Nanobody variants against a putative zinc ribbon domain-containing protein

We began with a 121-residue nanobody resting against a largely helical surface of its target, a putative zinc ribbon domain-containing protein. Nothing here was measured in an assay: the structures and all effects on binding are a model's predictions.

The target: MKKYKTCQSCGMPLSKDELGGGTEKDGSKSTKYCSHCYMNGEFTQNITAIEMQKFVQNHMIENMKMPKFIAKFFSRGIPKLERWN

The starting nanobody: ELQLVESGGGLVQAGGSLTVSCAASGFRVSDHNMGWSRQAPGKERELVAGINPAGETVYADTVKGRFTISRDNAKNTLYLQMNSLKPEDTAMYYCARFDLGLSVSPKFQYWGQGTQVTVSG

Backbone model:
């Protein structure tokens, strides 16, 4: 069984998820998605890969005070995550 | 435990070259957004180079064309090759990891202790 180190939706390290991962419909923990992205067997946002990428960029800019071009660069890998392919 | 240890700094004449290294433990550098930041006395820390898991790179305008970020996945080590060094490049150089996320938790950045680069001339 493949063990993921980052959320395959938003890219967050799964070890940093306070809830230990998202949840499947039966209440078991996801090994693939974080608790912000995945609950009760469903994704919490019905959005595109590009919309998720933009959301993460804005989060980095606002919360890390990261310059826009750096946030854009570091988030460009989000469309390659398993959720979007 | 996550650890970043920079080394390779020193004194270099203007126009010279130097490579600094960052040994990482507790995670694989190839799995994360990594970068080099620097801080000169009395100035704010600035990111000068970044590399993503795909191996793509980004540079600040002040170092573009002179600095090259790279990594050695077998040694789990990040490098910054610095050429055509100027006195303005004098700073403490820090290896950094930058995490993505949607969490409101503020800890998305990790740094090492830094290695000093001093450019005279």
């Amino acid at each position: 069984m493949k063990k993921y180190k980052t959320c395959q939706s938003c890219g967050m390290p799964l070890s940093k998820d306070e809830l230990g991962g998202g949840t499947e419909k039966d209440g078991s923990k996801s090994t693939k998605y974080c608790s912000h992205c995945y609950m009760n067997g469903e994704f919490t946002q019905n959005i595109t890969a590009i919309e998720m990428q933009k959301f993460v960029q804005n989060h980095m800019i606002e919360n890390m005070k990261m310059p826009k071009f750096i946030a854009k660069f570091f988030s460009r890998g989000i469309p390659k995550l398993e959720r979007w392919n | 435990e996550l650890q970043l240890v920079e080394s390779g700094g020193g004194l270099v004449q203007a126009g010279g070259s130097l490579t600094v290294s960052c040994a990482a433990s507790g995670f694989r550098v190839s799995d994360h957004n990594m970068g080099w930041s620097r801080q000169a006395p009395g100035k704010e820390r600035e990111l000068v180079a970044g590399i993503n898991p795909a191996g793509e790179t980004v540079y600040a305008d002040t170092v573009k064309g002179r600095f090259t970020i790279s990594r050695d996945n077998a040694k789990n080590t990040l490098y910054l090759q610095m050429n055509s060094l100027k006195p303005e490049d004098t700073a403490m150089y820090y290896c950094a990891r930058f995490d993505l996320g949607l969490s409101v938790s503020p800890k998305f950045q990790y740094w090492g202790q830094g290695t000093q680069v001093t450019v005279s001339g």

Residues are numbered sequentially along each chain, not by an antibody scheme. The binder's CDR3 loop laid F98, L100, L102 and F108 on a hydrophobic surface that included target F55, V56, M60, M64, M66 and F74, while CDR2 gathered around target F73. Binder D31, E56 and D99 formed salt bridges with target K5, R76 and K16, respectively. Each round mutated the best design so far, the incumbent, and was judged against it.

1. G101M, in CDR3, was predicted to destabilize the complex. The glycine had only grazed target C10, M12, V56 and H59, and with methionine the binder could not be placed reliably. Perhaps there was no room for a long side chain, or the loop needed glycine's flexibility.

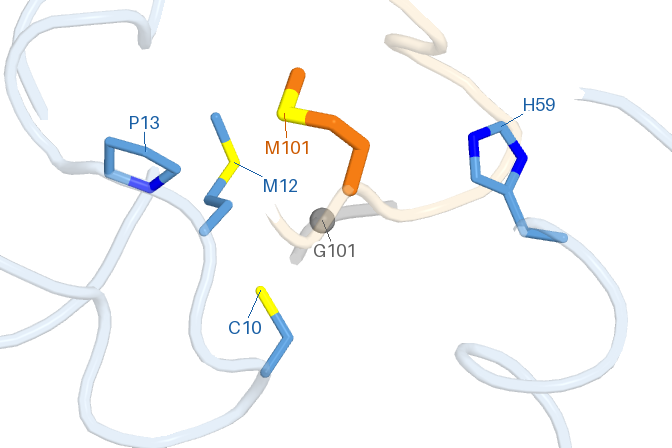
G101M beside target C10, M12, P13 and H59, with the old side chain gray, the new one orange and target residues blue. The close-ups each come from a single predicted structure, whose polar contacts are dashed; the description keeps to bonds found in a majority of the models.

2. L102I with P106T, both in CDR3, was far superior by the score and became the incumbent. Leucine had lain against target C10, F55 and V56; isoleucine, which branches nearer the backbone, kept F55 and reached H36, C37 and M52. Proline had made no lasting contact, and threonine only brushed target K16. A better hydrophobic fit or a freer loop could explain the gain, but neither mutation was tested alone.

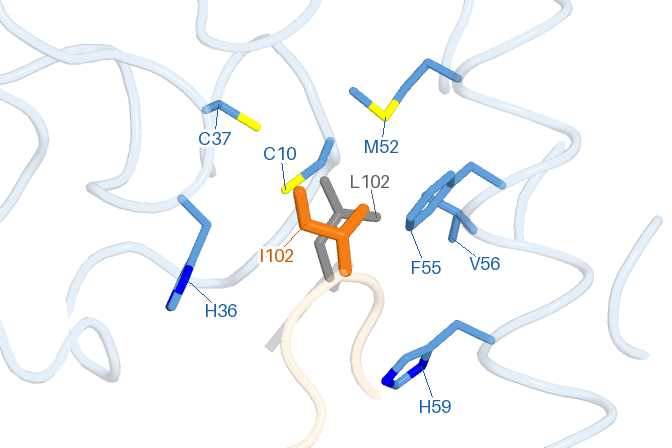
L102I among target C10, H36, C37, M52, F55 and V56.

3. With V58A in CDR2 and F98M in CDR3, the binder was predicted to bind much more weakly. Valine had covered target F69, I70 and F73, whereas alanine reached only F73. Methionine still met target M66 and F74, but without a ring. Either change may have thinned the hydrophobic packing.

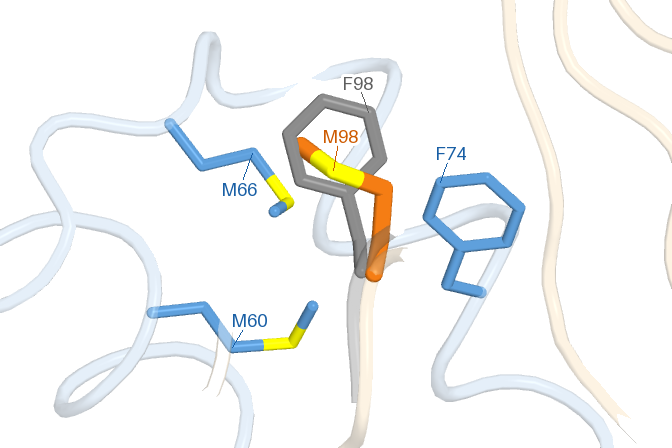
F98M with target M60, M66 and F74.

4. F108D, in CDR3, was predicted to stabilize the complex and was carried forward. Phenylalanine had leaned on target H59 and M64; aspartate kept M64 and hydrogen-bonded to H59. Binder T106 also gained a hydrogen bond to target H36, and binder Q109 one to the backbone of target N63. A smaller side chain may have let this stretch settle closer.

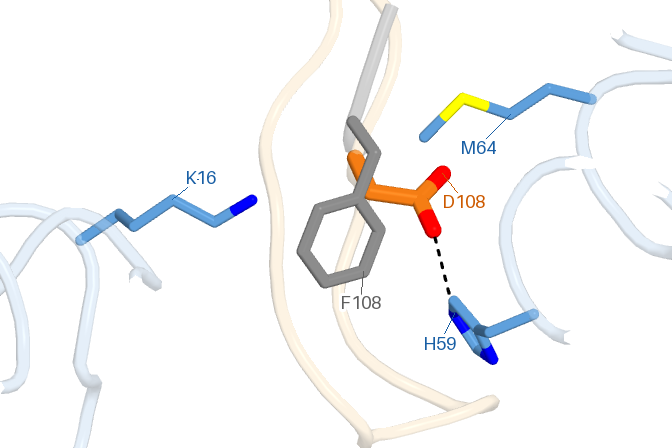
F108D with target K16, H59 and M64.

5. N33W in CDR1 with N52W in CDR2 was far inferior by the score. The asparagines had rested on target F74 and F73, respectively, and the double mutant had no dependable pose. Tryptophan often suits aromatic neighbours, but two probably overcrowded this spot.

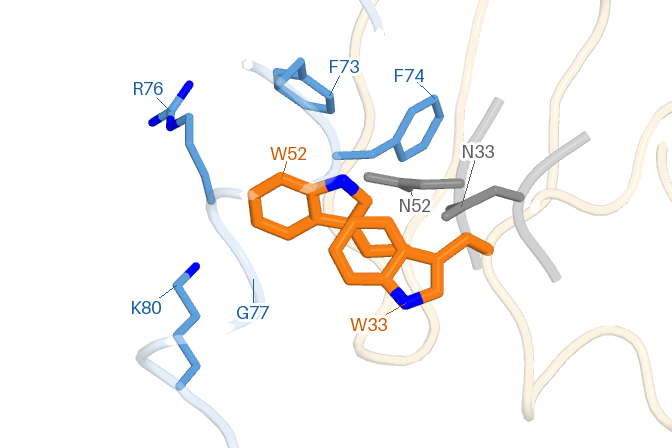
N33W and N52W near target F73, F74 and R76.

6. D99E, in CDR3, was predicted to destabilize the complex greatly. Glutamate stayed against target P13 but lost aspartate's salt bridge to K16, and binder D31 and H32 lost their packing on target K5 and P13. Since the charge was unchanged, the extra length was the likely problem.

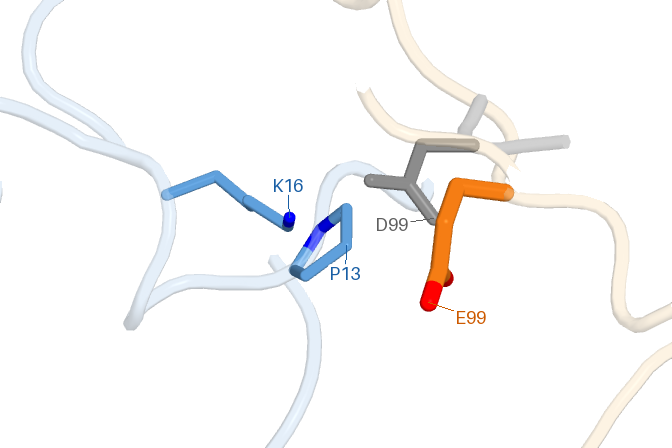
D99E with target P13 and K16.

7. D99I, at the same position, was far inferior by the score. Isoleucine touched target P13 and K16 but could form no salt bridge, and CDR1 again lost contacts with target K5 and P13. This suggested that the compact aspartate helped the neighbouring loop sit well too.

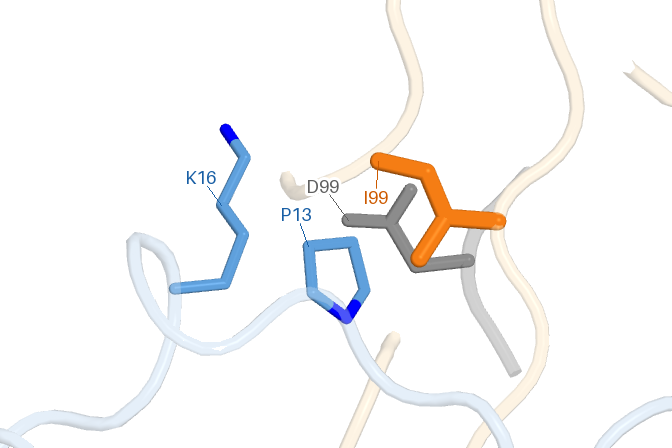
D99I beside target P13 and K16.

8. The CDR3 double mutant F98K with V104N was predicted to bind far more weakly. In the incumbent, F98 spanned target M64, M66 and F74; lysine kept only F74. Position 104 stayed at the fringe, near target H59. A charge in that greasy patch was the likelier cause, though it was not isolated.

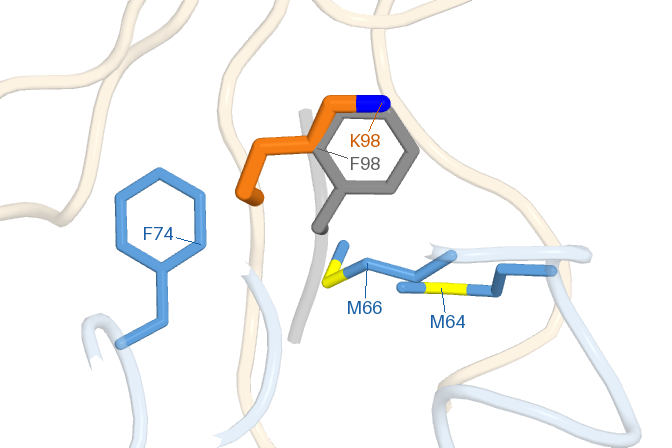
F98K with target M64, M66 and F74.

9. Y59V, in CDR2, left the score about level, and the incumbent stayed. Both side chains only skimmed target F69, so the ring apparently added little. The hydrogen bond from binder T106 to target H36 disappeared without evident cost.

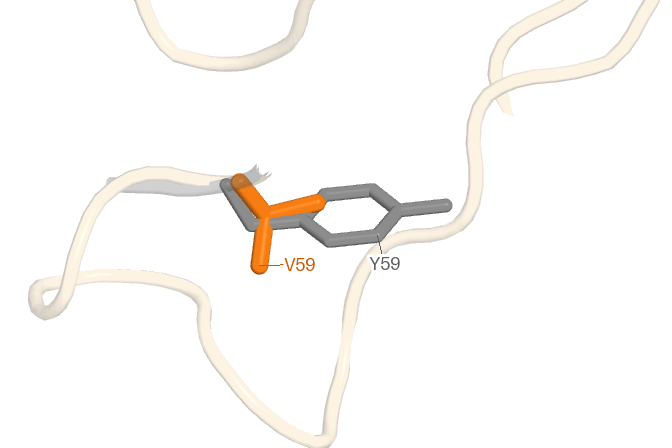
Y59V, with no target residue near enough to draw.

10. K107Y, in CDR3, was predicted to destabilize the complex. Lysine had made a backbone hydrogen bond to target K16, whereas tyrosine lay against H59, N63 and M64. Binder T106 and D108 lost their hydrogen bonds to target H36 and H59. The ring seemed to win its packing by rearranging the loop.

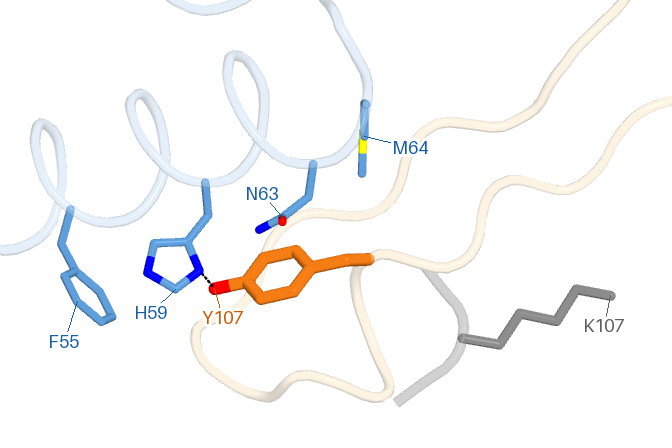
K107Y near target F55, H59, N63 and M64, with the old binder laid onto the new pose.

11. T57Y, in CDR2, made no appreciable difference to predicted binding and was not kept. Threonine and tyrosine alike scarcely reached target F73, so the larger side chain bought no new packing.

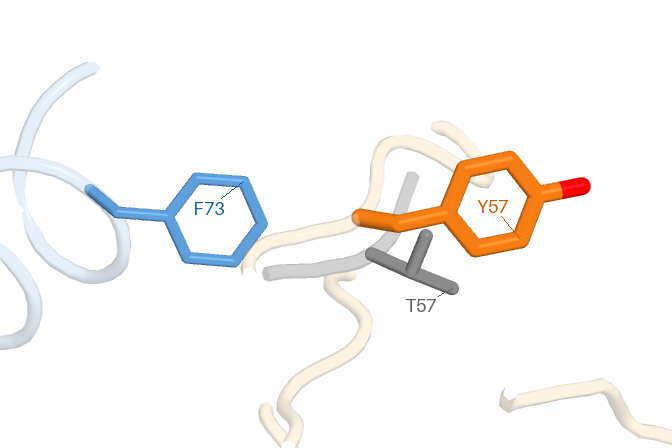
T57Y beside target F73.

12. I51V in CDR2 with Y110D in CDR3 was inferior by the score. Position 51 remained marginal, near target F74. Tyrosine had only brushed target K16, and aspartate formed a salt bridge with it, but binder K107 lost its backbone hydrogen bond to that lysine. The new charge pair apparently did not repay what the two mutations cost.

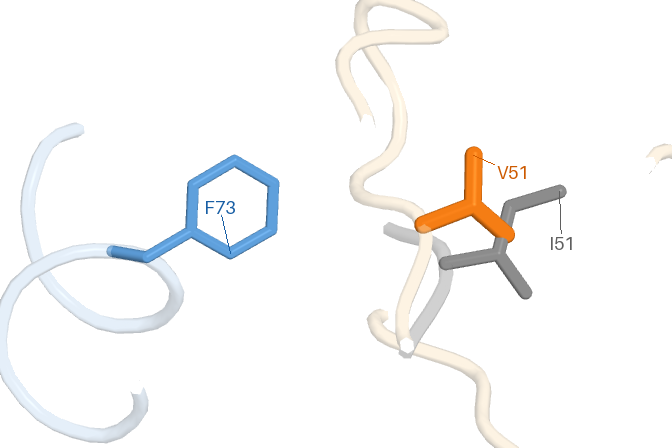
I51V beside target F73.

13. D99Y with S103H, both in CDR3, was predicted to destabilize the complex severely. Histidine added a hydrogen bond to target H36, which serine had simply rested against. Tyrosine met target P13 and K16 without the salt bridge, and CDR1 lost packing once more. The resemblance to rounds 6 and 7 pointed to position 99.

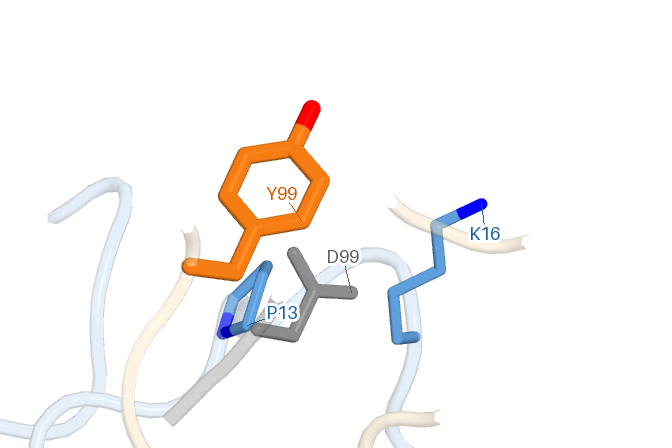
D99Y with target P13 and K16.

14. With F98L and Y110R in CDR3, the binder was predicted to bind more weakly. Leucine held target M66 and F74 but not M64, and arginine gave up tyrosine's light touch on target K16. Binder T106, K107 and D108 all lost hydrogen bonds. Shorter reach at 98 or a positive charge near that lysine could have contributed.

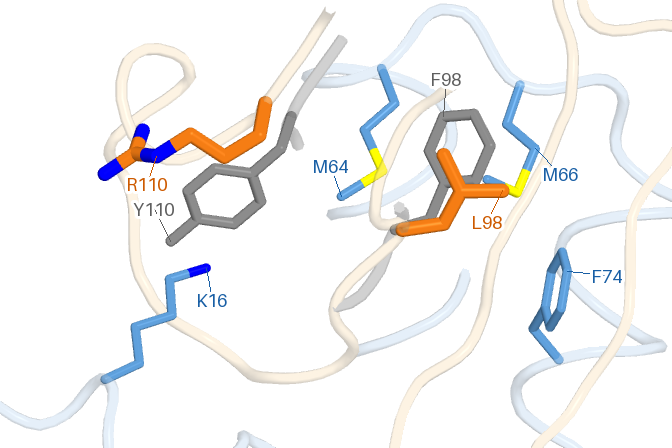
F98L and Y110R with target K16, M64, M66 and F74.

15. Y59P in CDR2 together with F98L was inferior by the score. Proline, like tyrosine, hardly met target F69, and leucine again missed target M64. Two setbacks sharing F98L suggested a preference for phenylalanine, although proline may also have strained the backbone.

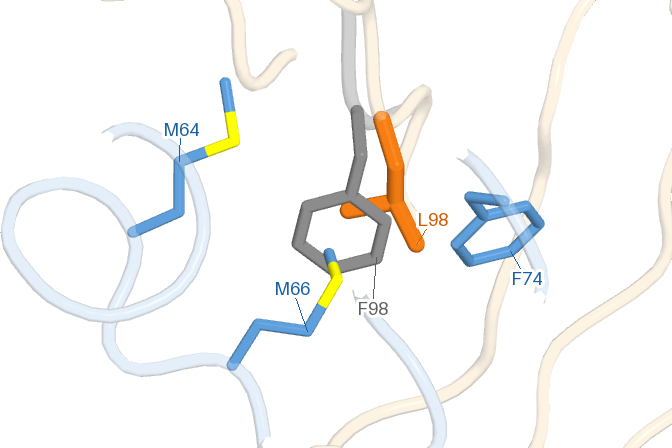
F98L among target M64, M66 and F74.

16. D31Y in CDR1 with T106E in CDR3 scored about the same as the incumbent, which stayed. Tyrosine kept the packing on target K5 but lost the salt bridge. Glutamate preserved the hydrogen bond to target H36 and packed against M12 and H36, but came close to the like charge of target D17. Gains and losses may have cancelled.

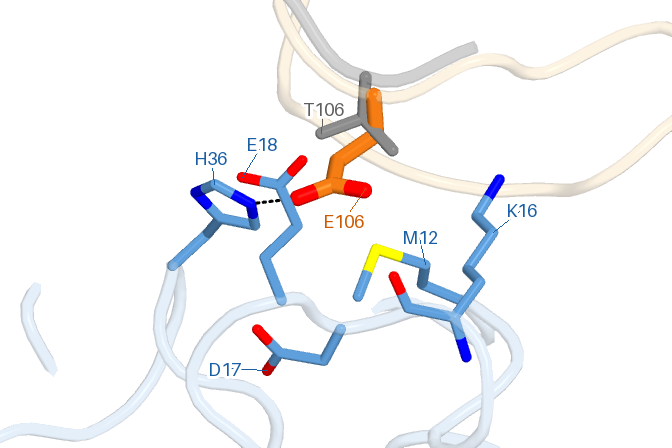
T106E with target M12, K16, D17, E18 and H36.

17. N33Y in CDR1 with T57V in CDR2 was predicted to destabilize the complex greatly. Position 33 still met target F74, and 57 still grazed F73. However, binder N52 came off target F73, and binder L100 off target S75 and I78. As in round 5, bulk at 33 may have pushed its neighbours away.

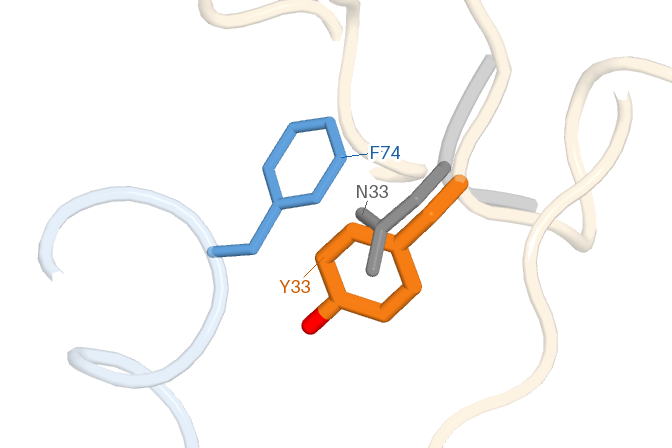
N33Y beside target F74.

18. With D31H in CDR1 and D108L in CDR3, the binder was predicted to bind more tightly and became the incumbent. Histidine only grazed target K5, giving up the salt bridge. Leucine left target H59 and M64 for M12, which binder T106 now touched too. Binder D99 also lost its salt bridge to target K16. Hydrophobic packing on M12 may have outweighed these polar losses, but the credit belonged to the pair.

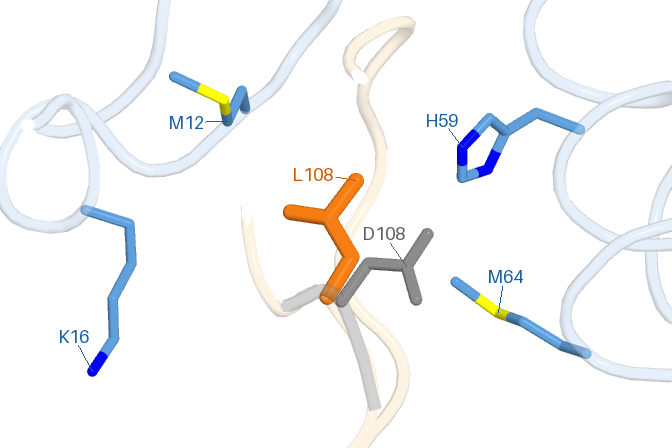
D108L with target M12, K16, H59 and M64.

The best design overall came from round 18 and differed from the start by D31H, L102I, P106T and F108L. It was far superior to the start by the score, and its interface was predicted with confidence.

Its sequence: ELQLVESGGGLVQAGGSLTVSCAASGFRVSHHNMGWSRQAPGKERELVAGINPAGETVYADTVKGRFTISRDNAKNTLYLQMNSLKPEDTAMYYCARFDLGISVSTKLQYWGQGTQVTVSG

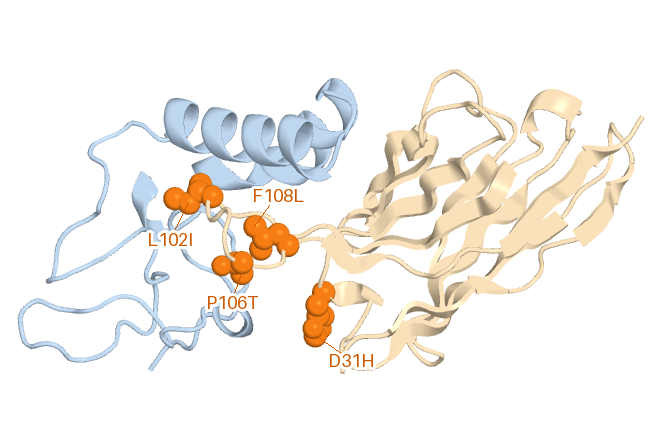
The whole final complex, with the target pale blue, the binder pale orange and the side chains that differ from the start as orange spheres.

So what did this target want from a binder? The predictions favored a hydrophobic core from CDR3: phenylalanine at 98 across target M64, M66 and F74, leucine at 100 against V56, M60 and I78, and isoleucine at 102 against H36, M52 and F55. Beside it, binder V58 and framework L47 covered the patch around target I70, while binder E56 paired with target R76. Small polar residues at binder 103 and 106 hydrogen-bonded to target H36. At 108, designs with aspartate or leucine outranked those with phenylalanine.

The predictions also favored keeping tight spots small, with glycine at binder 101, asparagines at 33 and 52, and aspartate at 99. That aspartate's fit may have mattered more than its salt bridge, which the best design lacked. Binder 57 and 59 tolerated some change without gain. The things to avoid were bulk at those tight spots, a charge or loss of the ring at 98, and trimming 58, though several of these were seen only in paired mutations.